Interviewer: The target is the FAD assembly factor SdhE from Gammaproteobacteria: MVSDEEINRMRWAARRGMLELDLVLEPFVQSRFATLDEADRIRFKDLMLSEDQDLFAWFMRREQPQDRELALIVKKILDFTHTSPDDR

The starting binder is a 125-residue nanobody: EVQLQASGGGFVQPGGSLRLSCAASGYTLSTYNTGWFRQAPGKEREFVSAIRSGDSTNTYYADSVKGRFTISRDNSKNTVYLQMNSLRAEDTATYYCAPFPTGVDPYDVDRIKYWGQGTQVTVSS

The two are predicted to dock like this:
């Protein structure tokens, strides 16, 4: 089970210091990380190993990751980002 | 090649203080977060504290050390420090510093690939 402390630690760990990326990643961690299955939590942690320029290309310029596992979690983050705050 | 050297350990009485240093080469503190970890005999290596890369003062502490330990950085010396106050016997361990990239959960020690040499801290009553 994912605790509040783990969510807070993941918010700390995932912060990039780039406003565009943080505005995408922080709300996702806050709202969806605890509801991900184990495979997607691992994908998220693997995604965080990526360089900021790659993350920017995937989230802001909508380029596709070459890695299929990364593409799966990127899609979930983008789907969340396009979801109304009321429906999150 | 990435090299880290932890130093400053020693013997101290309970309630005492020590300051550990982690001098890094082969990478810059502006690029990687830096964490302190410790390992007591017969136990797994555990997270102690971390400081975010760059000029950030953003820090994170394990619950067991909050309020007693302070992590800090001197970018001009490429060195990270751990000020340990109010030391207890359970703080006895070998202390390590390690760089880790943004996004890595420091509790996932298997994702941390480069470890410095450790420095022994012994708190003896």

How does it sit on the target?

Designer: All structures and binding outcomes here are computed, not measured. Numbering runs sequentially along each chain, not by an antibody scheme. The binder's A50, R52 and N58 in CDR2, framework Y60 and F100 in CDR3 gather around target W12. Further along CDR3, D105, D108 and R111 form salt bridges with target R9, K45 and D46, respectively.

Interviewer: Binder A50 rests against target W12. Is A50M a neutral change?

Designer: No, it is predicted to be detrimental, so the starting design remains our template, the best design so far. The variant has no reliable pose, but methionine may be too long for the space beside the tryptophan.

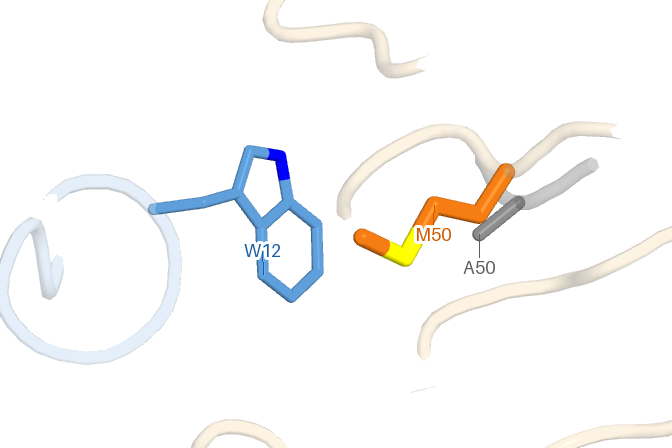
A50M beside target W12, with the old side chain gray, the new one orange and target residues blue. In every panel, a dashed line is a polar contact in that particular model; a bond that most other predictions lack is treated as absent in the text.

Interviewer: V104 in CDR3 grazes target A13 and L49. How does binding shift, if at all, with V104T?

Designer: Predicted binding shifts upward, and this becomes the template. Threonine grazes the same residues, while binder Y60 gains hydrogen bonds to the backbone of target E5 and R9. A polar group may suit this lightly buried spot, though the local contacts don't explain the gain.

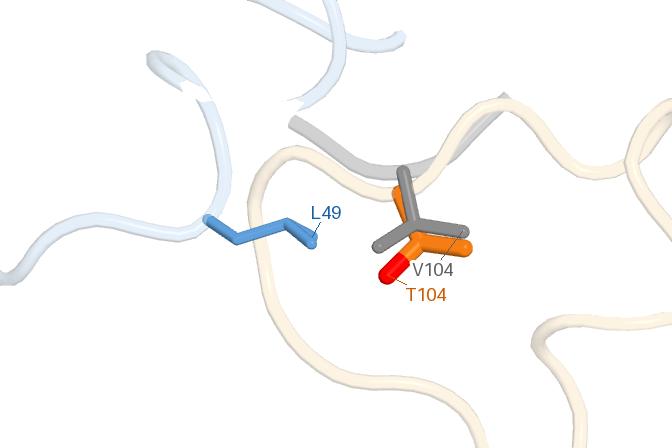
V104T with target L49.

Interviewer: In CDR3, F100 lies against target W12 and P106 against target R9. How does F100Y+P106S rank against the template?

Designer: Far below it in predicted binding, with no dependable pose. The added hydroxyl might crowd the tryptophan, or losing proline might loosen the loop; the two effects can't be separated.

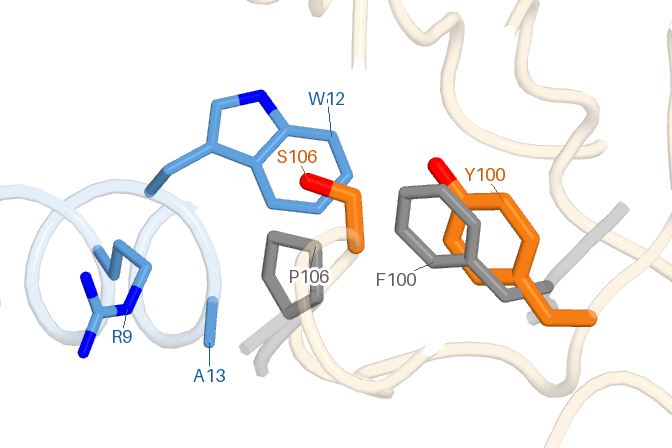
F100Y+P106S with target R9, W12 and A13.

Interviewer: T102 in CDR3 leans on target R16. What is the expected effect of T102Y?

Designer: It is expected to diminish binding. Tyrosine only brushes target R15, R16 and M48, which suggests the large ring can't settle where threonine fits.

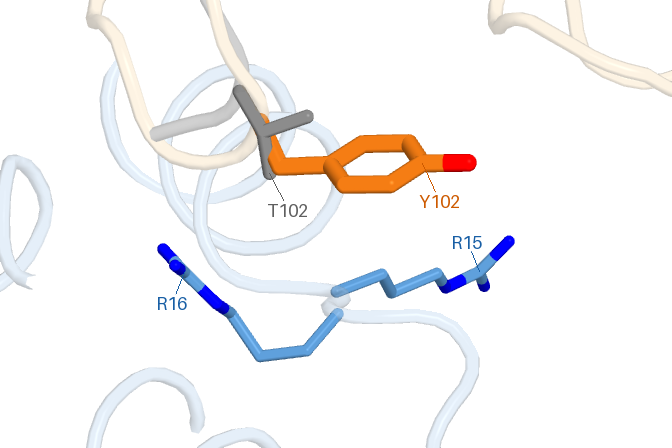
T102Y with target R15 and R16.

Interviewer: Binder D108 forms a salt bridge with target K45. Does D108H outperform the template?

Designer: No, it is predicted to underperform badly, and its placement is uncertain. Histidine is mostly uncharged, so it probably can't replace the carboxylate's attraction to the lysine.

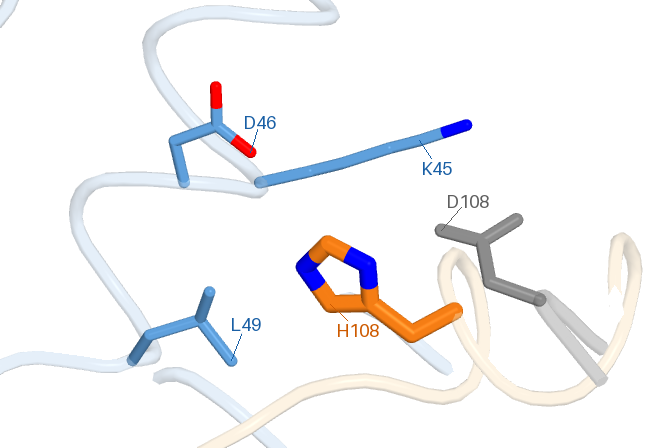
D108H with target K45, D46 and L49.

Interviewer: Binder D105 now bridges target R9 and K45 and touches M10, but lies near the like charge of target E6. Is D105G likely to hurt the interaction?

Designer: Yes, severely, according to the prediction. No trustworthy pose emerges. Glycine removes both salt bridges and adds flexibility, which probably outweighs any relief from repulsion.

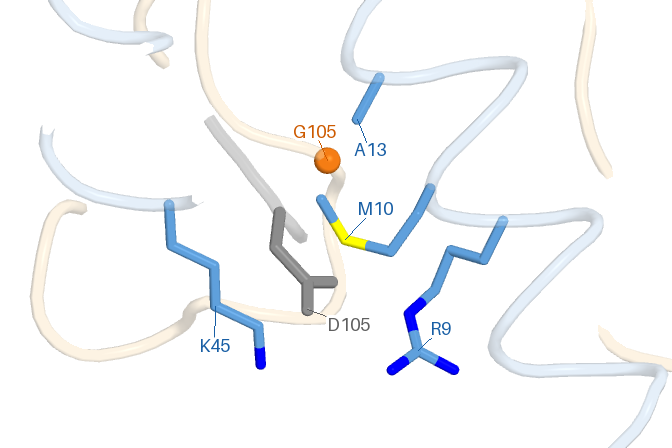
D105G laid onto the earlier design's pose, with target R9, M10, A13 and K45.

Interviewer: In CDR2, R52 lies against target W12 and R15 and hydrogen-bonds to their backbone, while N58 hydrogen-bonds to that tryptophan. Is R52K+N58D neutral for binding?

Designer: No, it is predicted to be beneficial, and both substitutions join the template. K52 hydrogen-bonds to the backbone of target W12, A13 and R15. D58 still hydrogen-bonds to target W12 and adds a salt bridge with target R15, and binder P106 now meets the tryptophan too. The new charge pair and the compact lysine tip are both plausible contributors, but neither is tested alone.

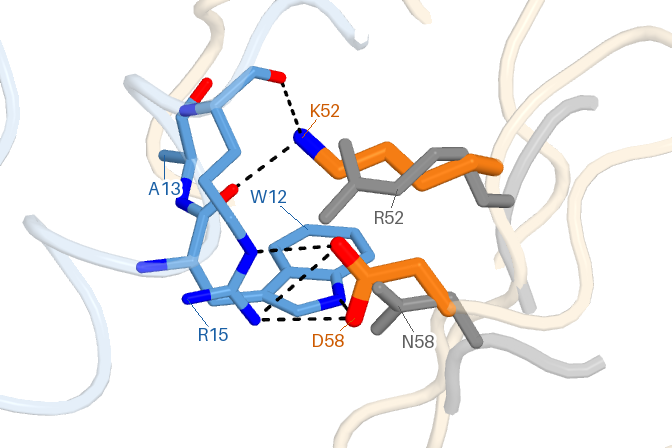
R52K+N58D with target W12, A13 and R15.

Interviewer: R111 in CDR3 pairs with target D46. Which way, if any, does R111T move binding?

Designer: Downward, in the prediction. Threonine makes no lasting contact with the target, presumably lacking both the reach and the charge to engage that aspartate.

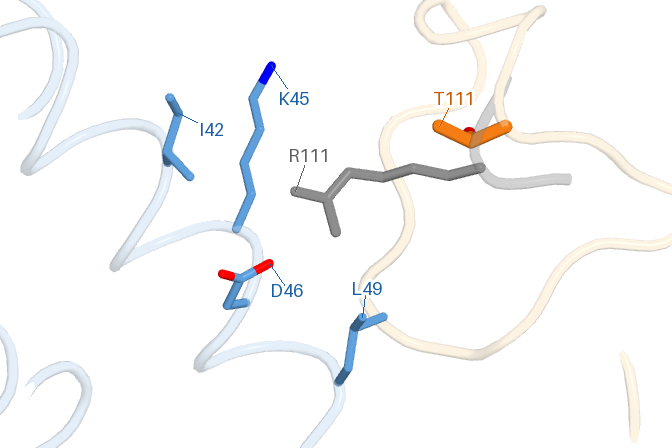
R111T with target I42, K45, D46 and L49.

Interviewer: Binder K52 donates hydrogen bonds to the backbone of target W12, A13 and R15. Where does K52E rank against the template?

Designer: Far below it in computed binding. Glutamate gains a salt bridge with target R15 but loses those backbone bonds. Binder D58 and Y60 also lose hydrogen bonds to target W12 and E5, respectively. The position seems to need a donor for backbone carbonyls more than a partner for the nearby arginine.

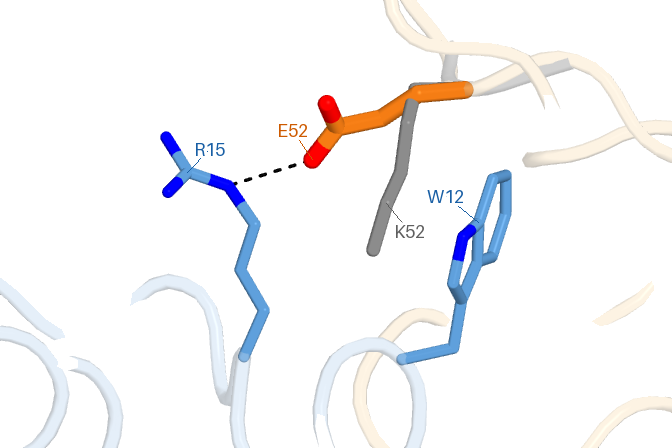
K52E with target W12 and R15, the old binder laid onto the new pose.

Interviewer: In the template's CDR3, G103 lightly touches target A13, R16 and M48, and Y107 rests on target R9. What should we expect from G103D+Y107L?

Designer: It is expected to diminish binding greatly, and no pose is convincing. Aspartate may not fit where glycine sits, or leucine may be a poor substitute for an aromatic face against arginine. Either or both could be responsible.

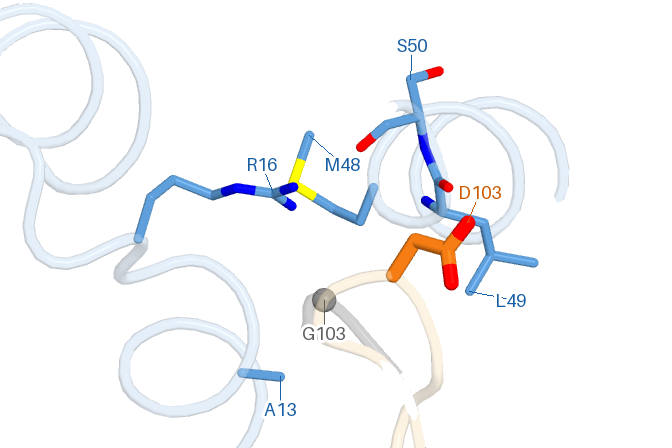
G103D laid onto the earlier design's pose, with target A13, R16, M48, L49 and S50.

Interviewer: Binder T102 contacts target R16, while G103 skims target A13, R16 and M48. Does T102W+G103F outperform the template?

Designer: No, its predicted binding falls far short, without a settled pose. Two adjacent large rings probably overfill a stretch of loop that runs close to the target.

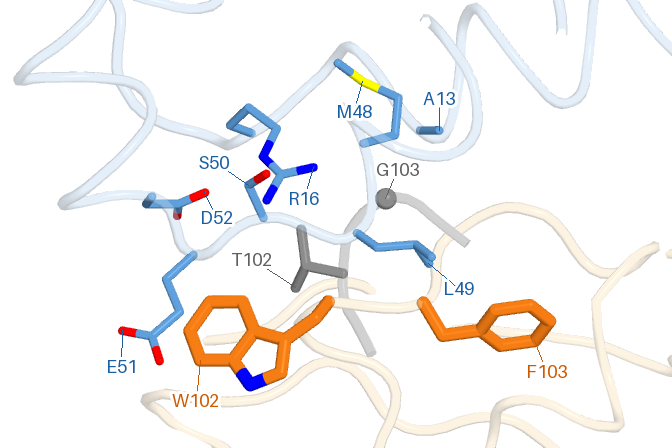
T102W+G103F with target residues including A13, R16, M48 and L49.

Interviewer: Binder D58 engages target W12 and R15, and T102 sits against target R16. Is D58H+T102Y likely to hurt?

Designer: Yes, a large loss is predicted, and the variant can't be placed reliably. T102Y alone is unfavorable on an earlier template, and removing the D58 salt bridge plausibly adds to the damage.

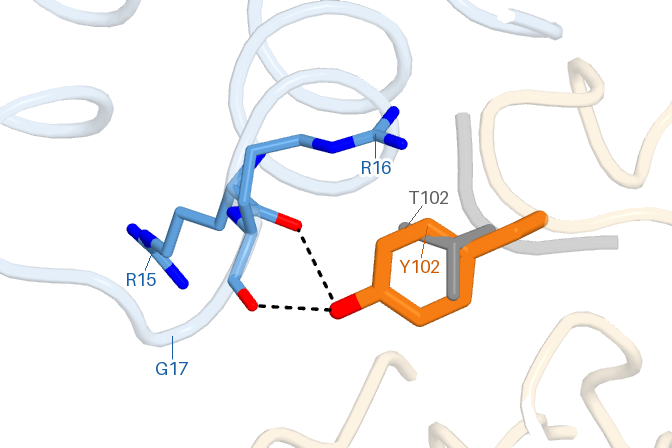
T102Y with target R15, R16 and G17.

Interviewer: N33 in CDR1 only just reaches target W12. Is N33V a neutral change?

Designer: No, it is modelled as beneficial and is carried into the template. Valine packs against the tryptophan, and binder Y107 gains contact with target E5. A small, branched hydrocarbon likely complements the indole ring better than a polar amide does.

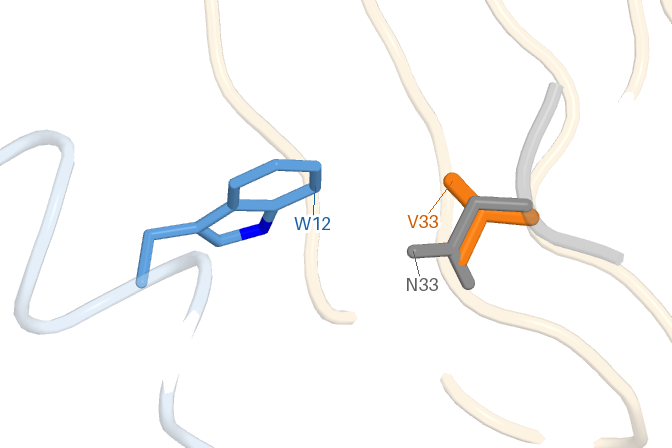
N33V with target W12.

Interviewer: Binder D105 still pairs with target R9 and K45 and lies against M10. How does binding respond to D105L?

Designer: Predicted binding drops sharply. Leucine finds no steady contact and the pose shifts, so binder V33 leaves target W12, and binder K52 and Y60 lose hydrogen bonds. Some new packing appears elsewhere, but the aspartate's charge seems to be what holds the original alignment.

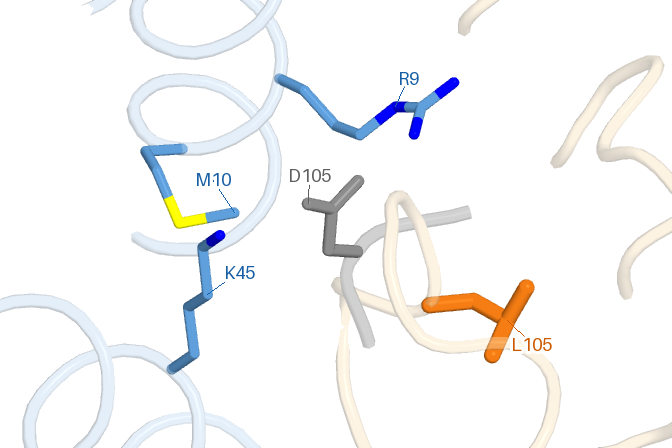
D105L with target R9, M10 and K45.

Interviewer: D105P replaces that same aspartate between target R9 and K45. How does it rank?

Designer: Far below the template in predicted binding, with no credible pose. Proline may distort the loop, but glycine, leucine and proline all remove the carboxylate, which is the simplest shared explanation.

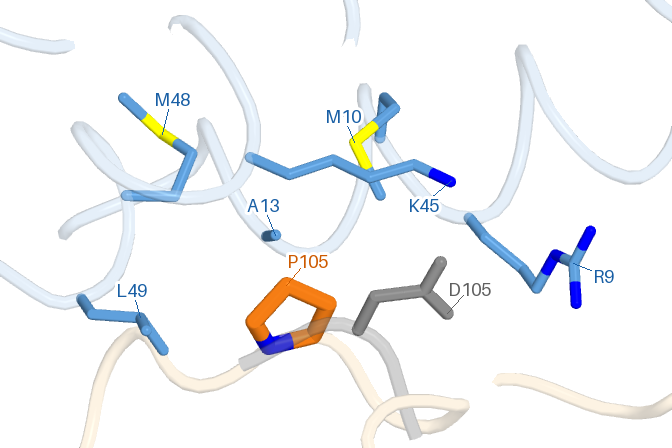
D105P with target R9, M10, A13, K45, M48 and L49.

Interviewer: Binder V33 sits against target W12. What is the expected effect of V33I?

Designer: It is expected to weaken binding. Although larger, isoleucine makes only glancing contact with the tryptophan, suggesting that shape matters here more than added hydrophobic bulk.

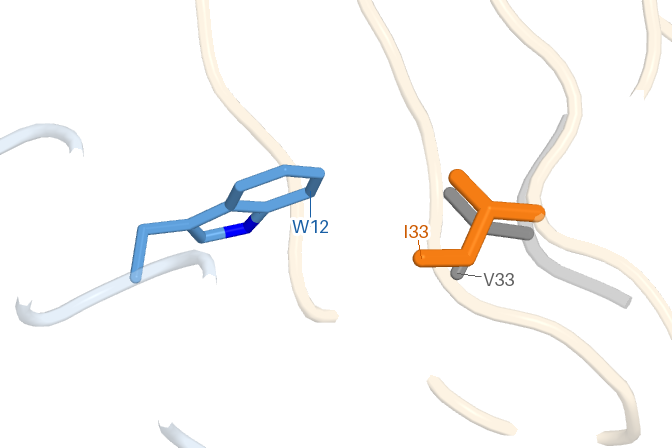
V33I with target W12.

Interviewer: Binder F100 also flanks target W12. Does F100K outperform the template?

Designer: No, it underperforms in the prediction. Lysine keeps no stable target contact, and hydrogen bonds from binder K52 to target A13 and from binder Y60 to target E5 disappear. A flexible, charged chain probably can't support the tryptophan as a phenyl ring does.

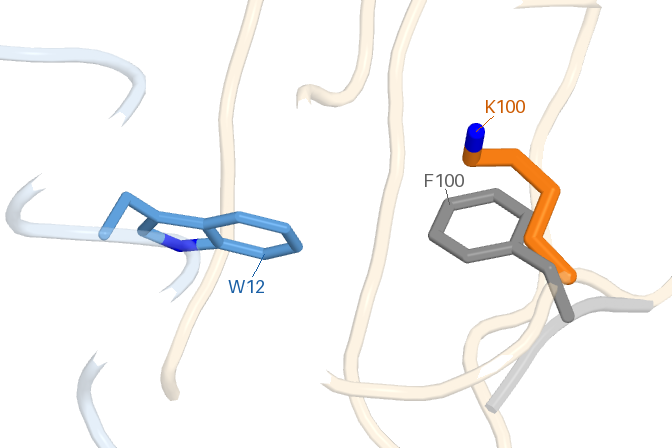
F100K with target W12.

Interviewer: Binder V33 contacts target W12, and R111 pairs with target D46. Is V33L+R111L likely to hurt the interaction?

Designer: Yes, it is predicted to. L33 still lies against the tryptophan, but L111 has no lasting contact, and binder K52 and G103 lose hydrogen bonds to the backbone of target A13. The missing salt bridge is a likely cause, as with R111T, though V33L may contribute.

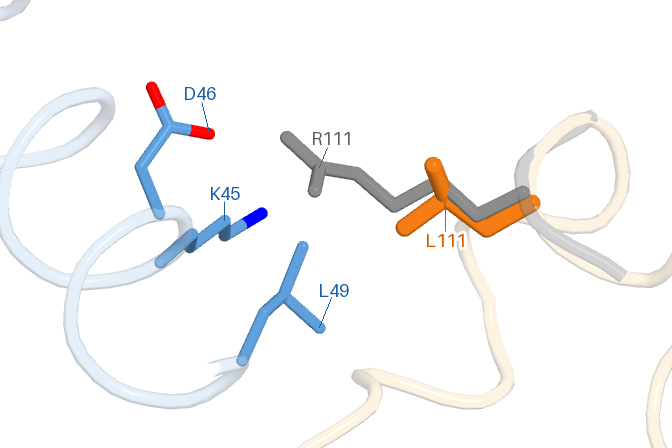
R111L with target K45, D46 and L49.

Interviewer: Binder F100 touches target W12, while Y107 lies on target E5 and R9 and hydrogen-bonds to that glutamate. Is F100V+Y107R neutral?

Designer: No, it is predicted to be strongly detrimental, leaving no well-defined pose. Valine may cover too little of the tryptophan, and arginine may repel target R9, but their shares are unknown.

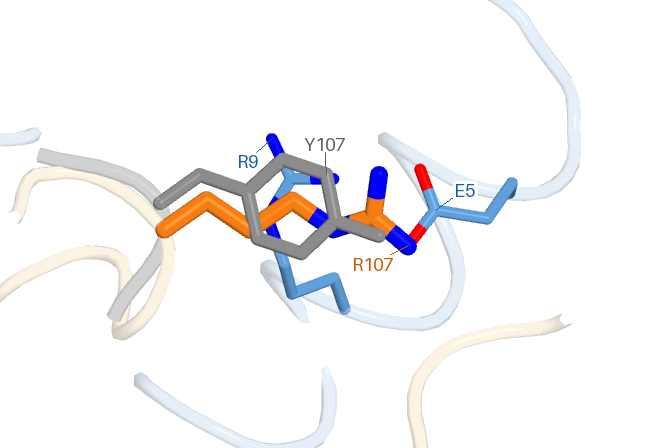
Y107R laid onto the earlier design's pose, with target E5 and R9.

Interviewer: Which design comes out best overall?

Designer: The one carrying N33V+R52K+N58D+V104T. Its predicted binding is far better than the starting design's, and its interface is modelled with confidence.

Its sequence is: EVQLQASGGGFVQPGGSLRLSCAASGYTLSTYVTGWFRQAPGKEREFVSAIKSGDSTDTYYADSVKGRFTISRDNSKNTVYLQMNSLRAEDTATYYCAPFPTGTDPYDVDRIKYWGQGTQVTVSS

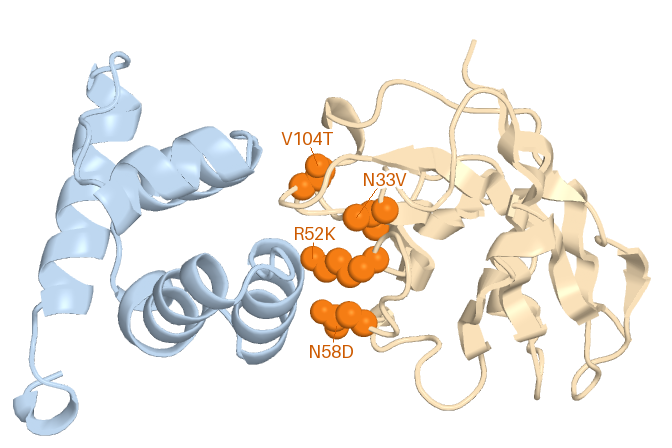
The whole final complex, with the target pale blue, the binder pale orange and side chains that differ from the start as orange spheres.

Interviewer: What does this target want from a binder?

Designer: The predictions favor a close-fitting enclosure for target W12, built from binder V33, a small A50, P106 and the aromatic rings of Y60 and F100. Beside it, they favor a hydrogen-bond donor such as lysine at binder position 52, facing the target backbone, together with aspartate at 58 to meet target R15.

They also favor matched charges along CDR3: D105 for target R9 and K45, D108 for target K45, and R111 for target D46. Binder Y60 and Y107 supply rings and hydrogen bonds along target E5 and R9. Binder positions 102 to 104 do best, among the variants tried, as a compact threonine, glycine and threonine.

The predictions argue against removing those charges, especially at binder 105 and 108, against an acid at 52 or a lysine at 100, and against extra bulk at 50 or 102 or isoleucine at 33. The case for keeping binder G103, P106 and Y107 is less certain, because each is changed only alongside another substitution.